An arginine projected from a helix of the target, bacterial ribosome-binding factor A, toward two acidic side chains on the CDR3 loop of the starting nanobody. All structures and outcomes here came from computer prediction, and none was measured in a laboratory.

Target sequence: MTSRRPHRIGEQIQKEISSLLTRGVKDPRIGFVTITGVDMTPDLHLAKVYYTVLGDETSRRDTEKGLKKAVPFLRHELGRRIRLRYTPDLMFVFDSTLDFGERIDNLLKQAAATRSEDDPEASPTD

Starting nanobody: QVQLQESGGGLVQAGGSLRLSCAASGSIYILNIMGWYRQAPGKLRELVAAIFLTGKTLYADSVKGRFTISRDNAKNTVYLQMNSLKAEDTAVYYCNAITFFNRKESDYWGQGTQVTVSS

The two are predicted to dock like this:
């Protein structure tokens, strides 16, 4: 039986990191990021923070760099918000297993679905 | 489980305004994307506007400049301010919310609210 405490702490960390990315981090390299989940190690020393980002490969690379740079700030702020013996390390992991990025790309295409002269030929059939 | 309740629909004259609200309730964790879709009789459901947790917004080109989406994260509520309404805006408007939990996506829909624009 898996312990529920790491899952509950992971859920809280997802909430807090999502909030901090919305309001606290000013790095322009961090694109349109969504946190998709947090997996805690059983000893609560490491939080694997899964994320996705809108855009092309350059946006993904820039976001990865910006998130890595933001880790010390985010970990410090997280420590003020959660009640653990010590604050877990944060590792950001791009979530390549979901079609979440495709969902967001489809939203962008739906929003831009006017017939312009530069209409993208890769119009979704989905 | 998340339940979405729309309100604010009704009959309005062309050129008028309406404000739609959608309140989320139930077992809510994080509503990563909230938005509005609409469906007119005999037509496919189409995106009207979406708003991300970050506050960033997307609009269908047909409503840009006339509609404004906003959200109140503390109340888990999304709003759609609709100005300069046209007959072609007549549709059932559906609230939508997308959440991510345990690396899985969940997609929730409201029951819809009718917006009718008369000339």
């Amino acid at each position: 039986m898996t312990s529920r405490r790491p899952h509950r702490i992971g859920e809280q960390i997802q909430k807090e990191i999502s909030s901090l990315l919305t309001r606290g981090v000013k790095d322009p390299r961090i694109g349109f990021v969504t946190i998709t989940g947090v997996d805690m190690t059983p000893d609560l020393h490491l939080a694997k923070v899964y994320y996705t980002v809108l855009g092309d490969e350059t946006s993904r690379r820039d976001t990865e760099k910006g998130l890595k740079k933001a880790v010390p700030f985010l970990r410090h702020e997280l420590g003020r918000r959660i009640r653990l013996r010590y604050t877990p390390d944060l590792m950001f992991v791009f979530d390549s297993t979901l079609d979440f990025g495709e969902r967001i790309d489809n939203l962008l295409k739906q929003a831009a679905a006017t017939r312009s002269e530069d209409d993208p030929e890769a119009s979704p059939t989905d | 489980q998340v339940q979405l309740q729309e309100s604010g629909g009704g009959l309005v004259q062309a050129g008028g305004s309406l404000r739609l609200s959608c309140a989320a309730s139930g077992s809510i964790y994080i509503l990563n994307i909230m938005g509005w879709y609409r469906q007119a009789p005999g037509k496919l459901r189409e995106l009207v506007a979406a708003i991300f947790l970050t506050g960033k917004t997307l609009y269908a080109d047909s409503v840009k400049g006339r509609f404004t989406i906003s959200r109140d994260n503390a109340k888990n509520t999304v709003y759609l301010q609709m100005n300069s309404l046209k007959a072609e805006d007549t549709a059932v408007y559906y609230c939508n919310a997308i959440t991510f939990f345990n690396r899985k996506e969940s997609d929730y829909w409201g029951q819809g609210t009718q917006v009718t624009v008369s000339s």

Numbering runs sequentially along each chain rather than by an antibody scheme. Every edit was made in the binder, on the best design so far, called the template.

## Design 1: positions 59 and 103

Tyrosine 59 to lysine came with arginine 103 to glycine. The tyrosine grazed target Ala111; the arginine had a backbone hydrogen bond to target Thr36, packed on Tyr50 and formed a salt bridge with Asp95. The variant was predicted to bind worse. No reliable pose emerged, perhaps because glycine removed the charge pair and loosened CDR3, though neither edit was tried alone.

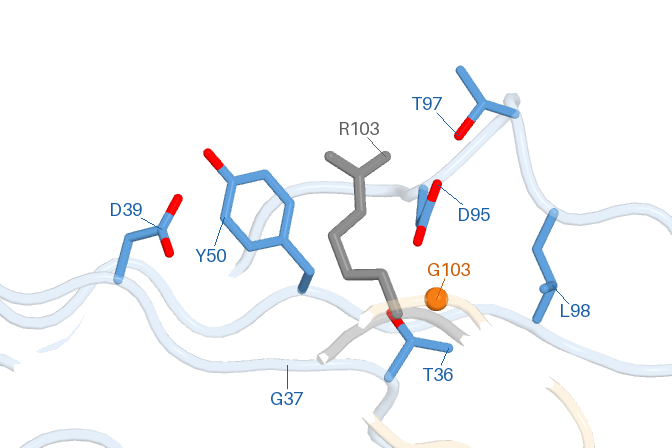
Arginine 103 (gray) to glycine (orange), with target Thr36, Tyr50 and Asp95 (blue). Each close-up shows one of several predicted models, with close polar atoms joined by dashes; only those that persist from model to model count as bonds in the text.

## Design 2: positions 33 and 105

Isoleucine 33 to valine accompanied glutamate 105 to aspartate. The old residues touched target Leu107 and Arg103, respectively. Predicted affinity was roughly maintained, and the template stayed. In a shifted pose, valine met target Phe100 and aspartate kept the salt bridge to target Arg103, suggesting that shorter side chains of like chemistry could be accommodated.

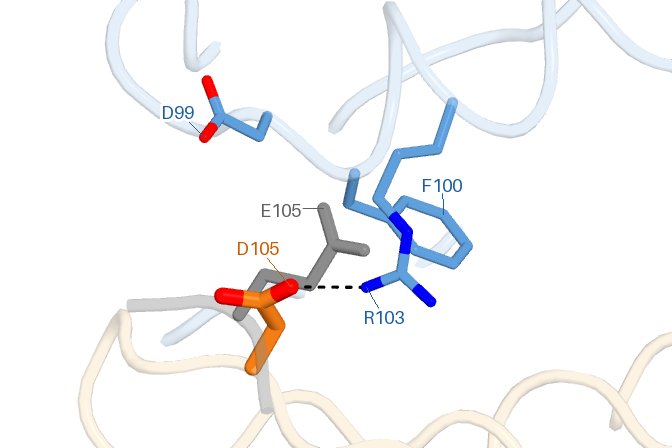
Glutamate 105 to aspartate, with target Asp99, Phe100 and Arg103.

## Design 3: position 29

Tyrosine 29 to phenylalanine altered a CDR1 ring that rested on target Glu11. Computed affinity came out ahead, and this became the template. The pose shifted, and the ring now covered target Glu11, Gln14 and Lys15. Without its hydroxyl, it probably settled more easily against the hydrocarbon stems of these polar residues.

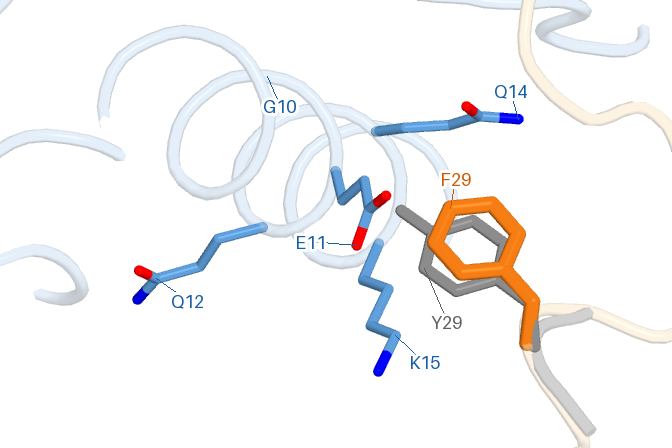
Tyrosine 29 to phenylalanine, with target Glu11, Gln14 and Lys15.

## Design 4: positions 52 and 58

Phenylalanine 52 to valine and leucine 58 to tyrosine changed CDR2. Both old residues packed on target Phe32, and the phenylalanine also on target Phe100. The prediction pointed to a much worse binder. The pose moved, leaving valine barely in reach of target Phe32 and tyrosine on target Leu108. Together, the edits seemed to uncover a hydrophobic patch.

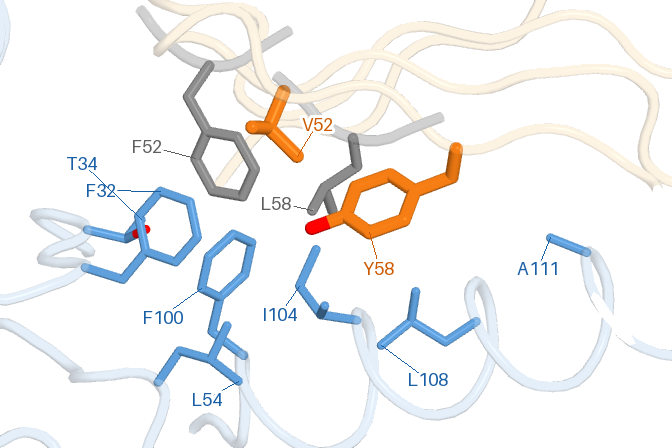
Phenylalanine 52 to valine and leucine 58 to tyrosine, with target Phe32, Phe100 and Leu108.

## Design 5: position 105

Glutamate 105 to tyrosine replaced a residue that now only brushed target Phe100 and Arg103. The modelled interface was plausibly more stable, and the edit joined the template. Tyrosine packed on target Asp99, Phe100 and Arg103, while binder Tyr37 gained a hydrogen bond to that arginine. A broad ring apparently offered more than a loosely engaged charge.

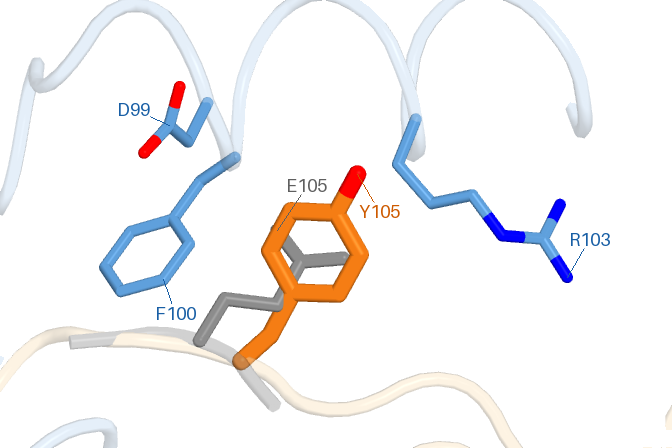
Glutamate 105 to tyrosine, with target Asp99, Phe100 and Arg103.

## Design 6: positions 30 and 105

Isoleucine 30 to asparagine was paired with tyrosine 105 to aspartate. The isoleucine lay on target Gln14 and Lys15, the tyrosine on target Asp99, Phe100 and Arg103. Predicted binding was far worse. Asparagine found no lasting partner. Aspartate formed a salt bridge with target Arg103, but binder Tyr37, Asn96 and Ile98 lost hold of it. The charge pair apparently could not replace the packing lost at both sites.

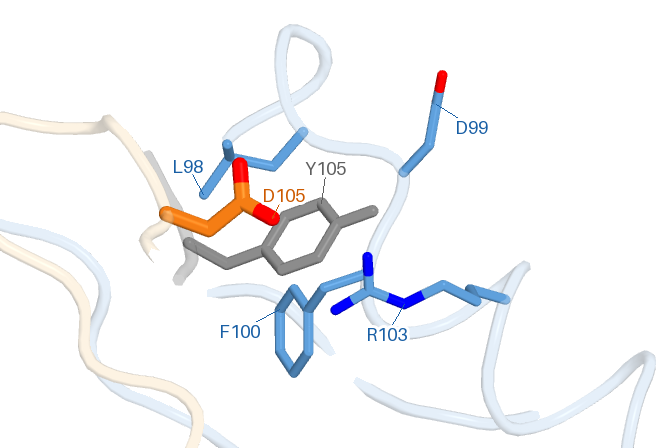
Tyrosine 105 to aspartate, with target Asp99, Phe100 and Arg103.

## Design 7: position 29

Phenylalanine 29 to isoleucine exchanged the ring lying over target Glu11, Gln14 and Lys15. Predicted affinity decreased sharply. Isoleucine only skimmed target Glu11 and Lys15, so hydrophobicity without a flat face seemed insufficient.

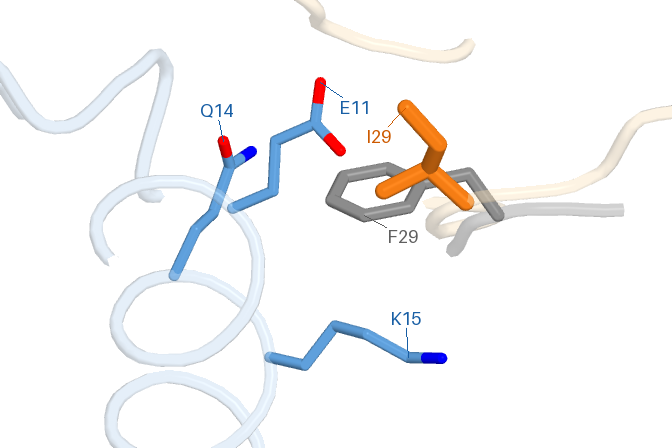
Phenylalanine 29 to isoleucine, with target Glu11, Gln14 and Lys15.

## Design 8: positions 52 and 54

Phenylalanine 52 to tyrosine came with threonine 54 to proline. The phenylalanine packed on target Phe32 and Leu54; the threonine grazed target Leu21, Thr22 and Val33. Computed affinity came out behind the template. Tyrosine added contacts, including a hydrogen bond to the target's Leu107 backbone, and proline met target Thr22 and Phe32. The pose shifted and binder Lys56 and Leu58 lost packing, but the contacts did not clearly explain the result.

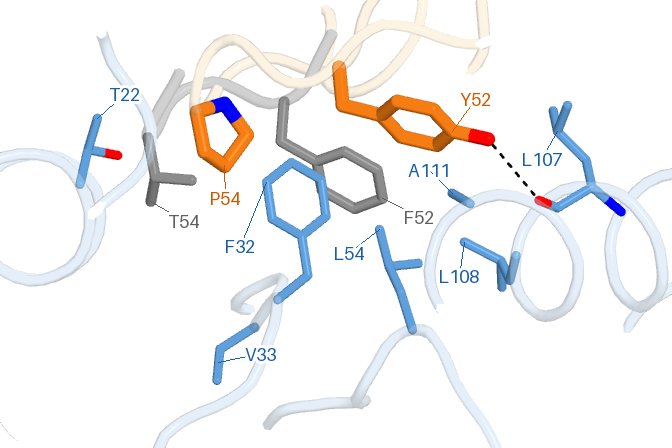
Phenylalanine 52 to tyrosine and threonine 54 to proline, with target Thr22, Phe32 and Leu107.

## Design 9: positions 53 and 105

Leucine 53 to serine accompanied tyrosine 105 to glutamine. The leucine rested on target Ser18, the tyrosine on target Asp99, Phe100 and Arg103. By prediction, this was probably a worse binder. Residue 53 made a backbone hydrogen bond with target Thr22, while glutamine made only glancing contact. Lost packing at either position could have been responsible.

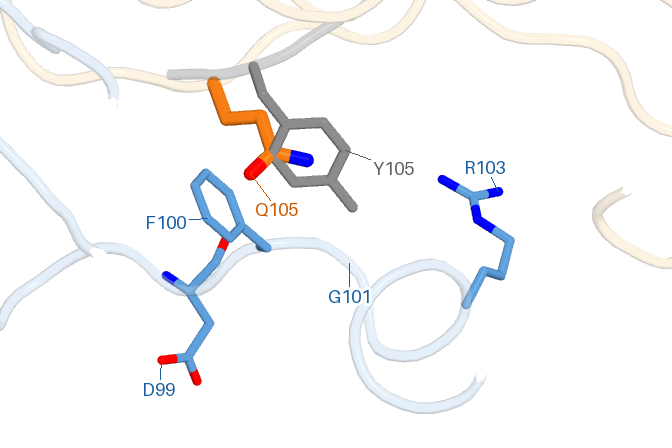
Tyrosine 105 to glutamine, with target Asp99, Phe100 and Arg103.

## Design 10: positions 29 and 107

Phenylalanine 29 to tyrosine was combined with aspartate 107 to glutamate. The ring covered target Glu11, Gln14 and Lys15, and the aspartate formed a salt bridge with target Arg103. The predicted interface was plausibly less stable. Tyrosine hydrogen-bonded to target Gln14 and the Glu11 backbone; glutamate kept the bridge, though binder Asn96 lost its bond to the arginine. Design 3 hinted that the hydroxyl was costly, but glutamate may have contributed.

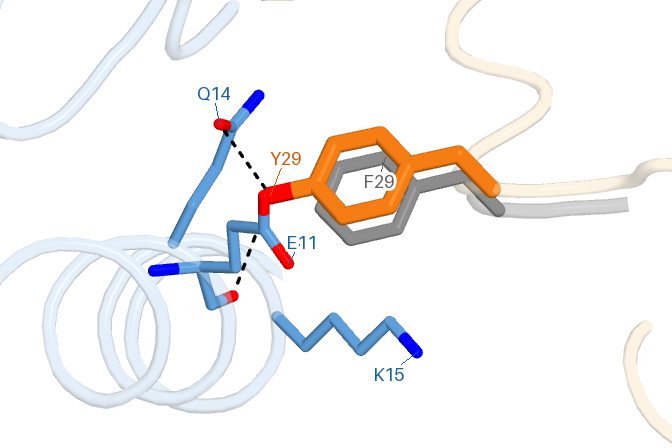
Phenylalanine 29 to tyrosine, with target Glu11, Gln14 and Lys15.

## Design 11: position 30

Isoleucine 30 to glutamate put a charge in place of the side chain packed on target Gln14 and Lys15. The variant was predicted to bind much worse. The pose shifted, and glutamate hardly reached target Lys15 or Ser18. No salt bridge formed, so the packing was probably lost without compensation.

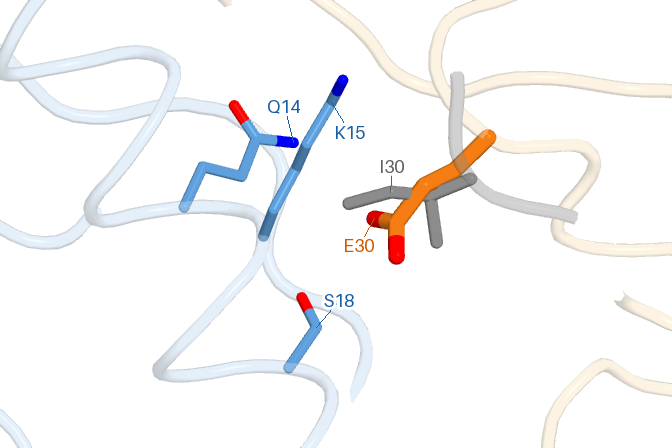
Isoleucine 30 to glutamate, with target Gln14, Lys15 and Ser18.

## Design 12: position 53

Leucine 53 to serine, alone this time, shortened the residue on target Ser18. Predicted affinity fell steeply. Serine just brushed target Thr22, the pose moved, and binder Lys56 and Leu58 left target Gly31 and Phe32. Leucine may have helped seat CDR2, although why the same edit cost less within design 9 was unclear.

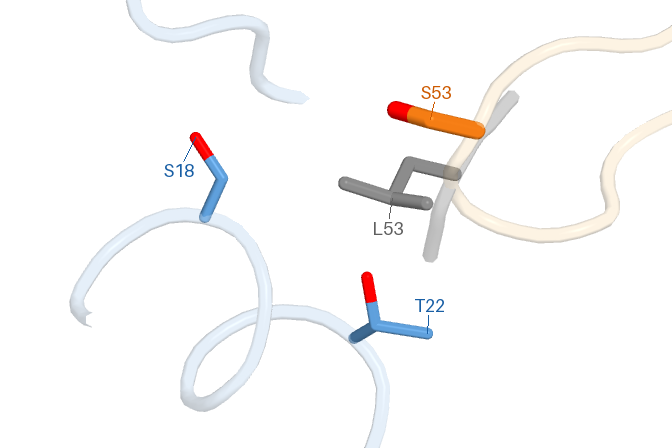
Leucine 53 to serine, with target Ser18 and Thr22.

## Design 13: positions 56 and 107

Lysine 56 to arginine came with aspartate 107 to serine. The lysine lay on target Gly31 and Phe32, and the aspartate paired with target Arg103. Computed affinity came out about even, leaving the template unchanged. Arginine kept the lysine's contacts in a shifted pose, while serine had no steady partner. The salt bridge seemed dispensable, unless gains elsewhere masked its loss.

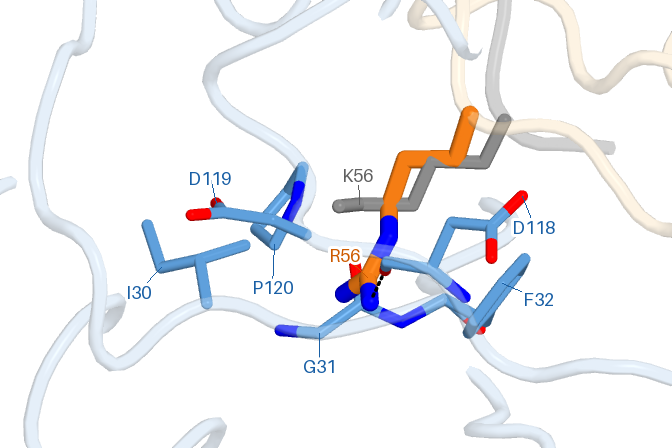
Lysine 56 to arginine, with target Gly31 and Phe32.

## Design 14: position 29

Phenylalanine 29 to asparagine swapped the ring on target Glu11, Gln14 and Lys15 for an amide. The prediction suggested a worse binder. The pose shifted and asparagine only grazed target Lys15, probably being too small and polar to cover the helix.

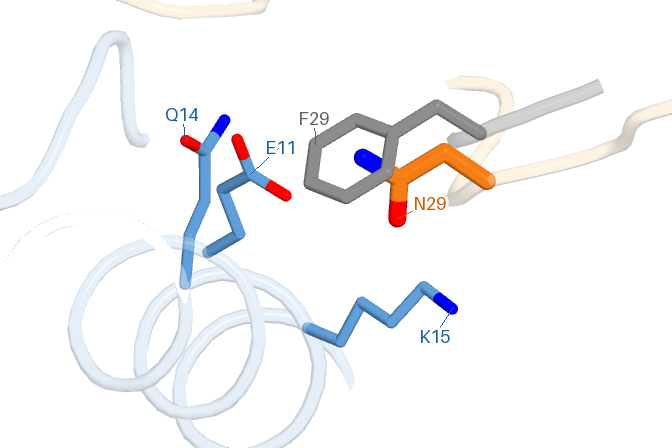
Phenylalanine 29 to asparagine, with target Glu11, Gln14 and Lys15.

## Design 15: position 29

Phenylalanine 29 to glutamine placed a longer amide at the same target residues. The modelled interface was plausibly far less stable. Glutamine held no consistent contact, suggesting that reach could not substitute for a ring.

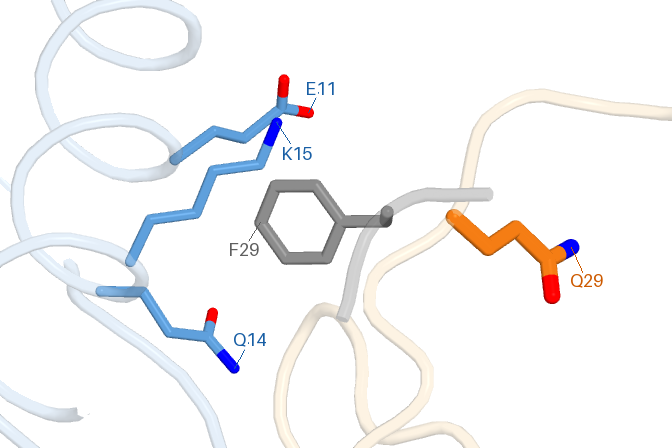
Phenylalanine 29 to glutamine, with target Glu11, Gln14 and Lys15.

## Design 16: position 30

Isoleucine 30 to threonine kept the branched shape of the residue on target Gln14 and Lys15. Predicted binding was much worse. Threonine scarcely met target Lys15, and binder Phe29 lost its packing too. The isoleucine probably helped hold its neighbor against the helix.

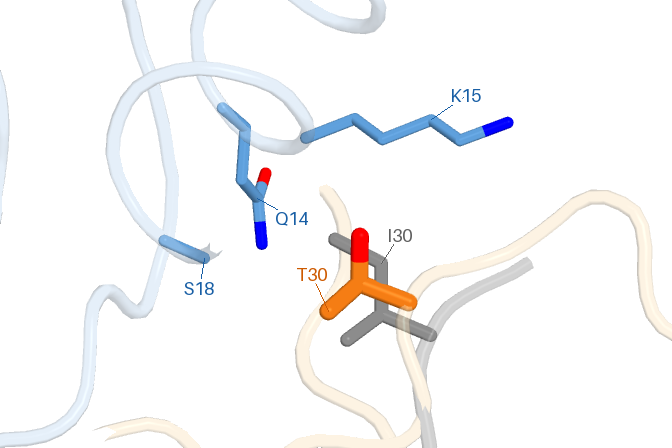
Isoleucine 30 to threonine, with target Gln14, Lys15 and Ser18.

## Design 17: position 30

Isoleucine 30 to arginine lengthened the side chain contacting target Gln14 and Lys15. Predicted affinity decreased. Arginine packed on target Gln14 and formed a salt bridge with Glu11, but binder Phe29 came off Gln14. Its long stem and charge pair may have partly replaced the isoleucine, explaining a milder loss than with glutamate or threonine.

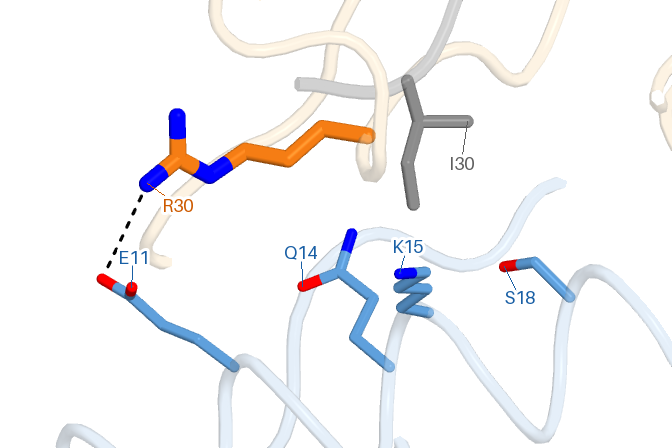
Isoleucine 30 to arginine, with target Glu11, Gln14 and Lys15.

## Design 18: positions 52 and 101

Phenylalanine 52 to tryptophan accompanied phenylalanine 101 to isoleucine. The first ring packed on target Phe32 and Leu54, the second on target Glu11. Computed affinity came out ahead, and both edits were kept. Tryptophan retained the old contacts, reached target Leu107 and hydrogen-bonded to target Thr34, while isoleucine made little contact. The larger ring was a plausible source of the gain, but neither edit was isolated.

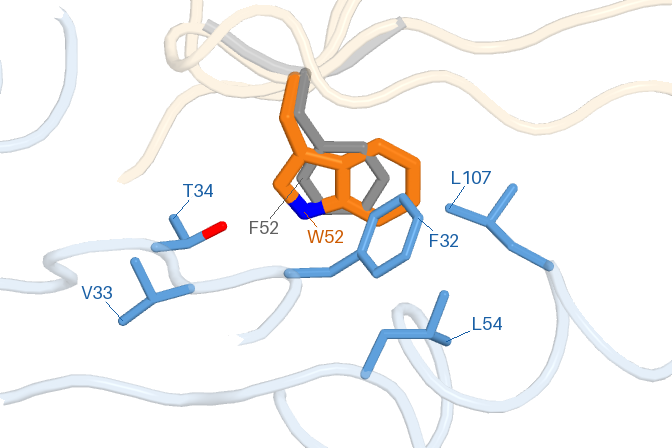
Phenylalanine 52 to tryptophan, with target Phe32, Thr34, Leu54 and Leu107.

## What the predictions favored

Design 18 was the best overall, with a confidently modelled interface and predicted binding far better than at the start. It carried binder Phe29, Trp52, Ile101 and Tyr105.

Final nanobody: QVQLQESGGGLVQAGGSLRLSCAASGSIFILNIMGWYRQAPGKLRELVAAIWLTGKTLYADSVKGRFTISRDNAKNTVYLQMNSLKAEDTAVYYCNAITFINRKYSDYWGQGTQVTVSS

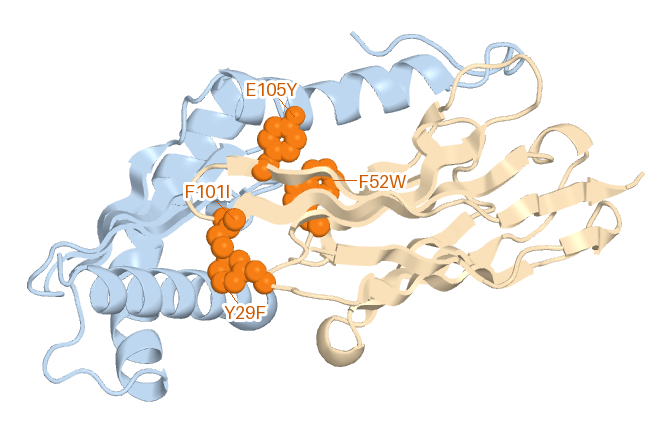
The final complex, with the target pale blue, the binder pale orange and the changed side chains as orange spheres.

The predictions favored packing, even against polar parts of this target. Target Glu11, Gln14 and Lys15 were best covered by phenylalanine at binder position 29 with isoleucine at 30. Target Ser18 favored leucine at 53, and the Asp99, Phe100 and Arg103 patch favored tyrosine at 105. Tryptophan at 52 suited target Phe32, Leu54 and Leu107, with the caveat that it arrived alongside binder Ile101. Binder Arg103, paired with target Asp95, appeared worth keeping, on the evidence of a double edit.

The predictions disfavored nonaromatic residues at binder position 29, polar or charged ones at 30, and serine at 53. Trading a well-packed side chain for a hydrogen bond or salt bridge generally lowered predicted affinity.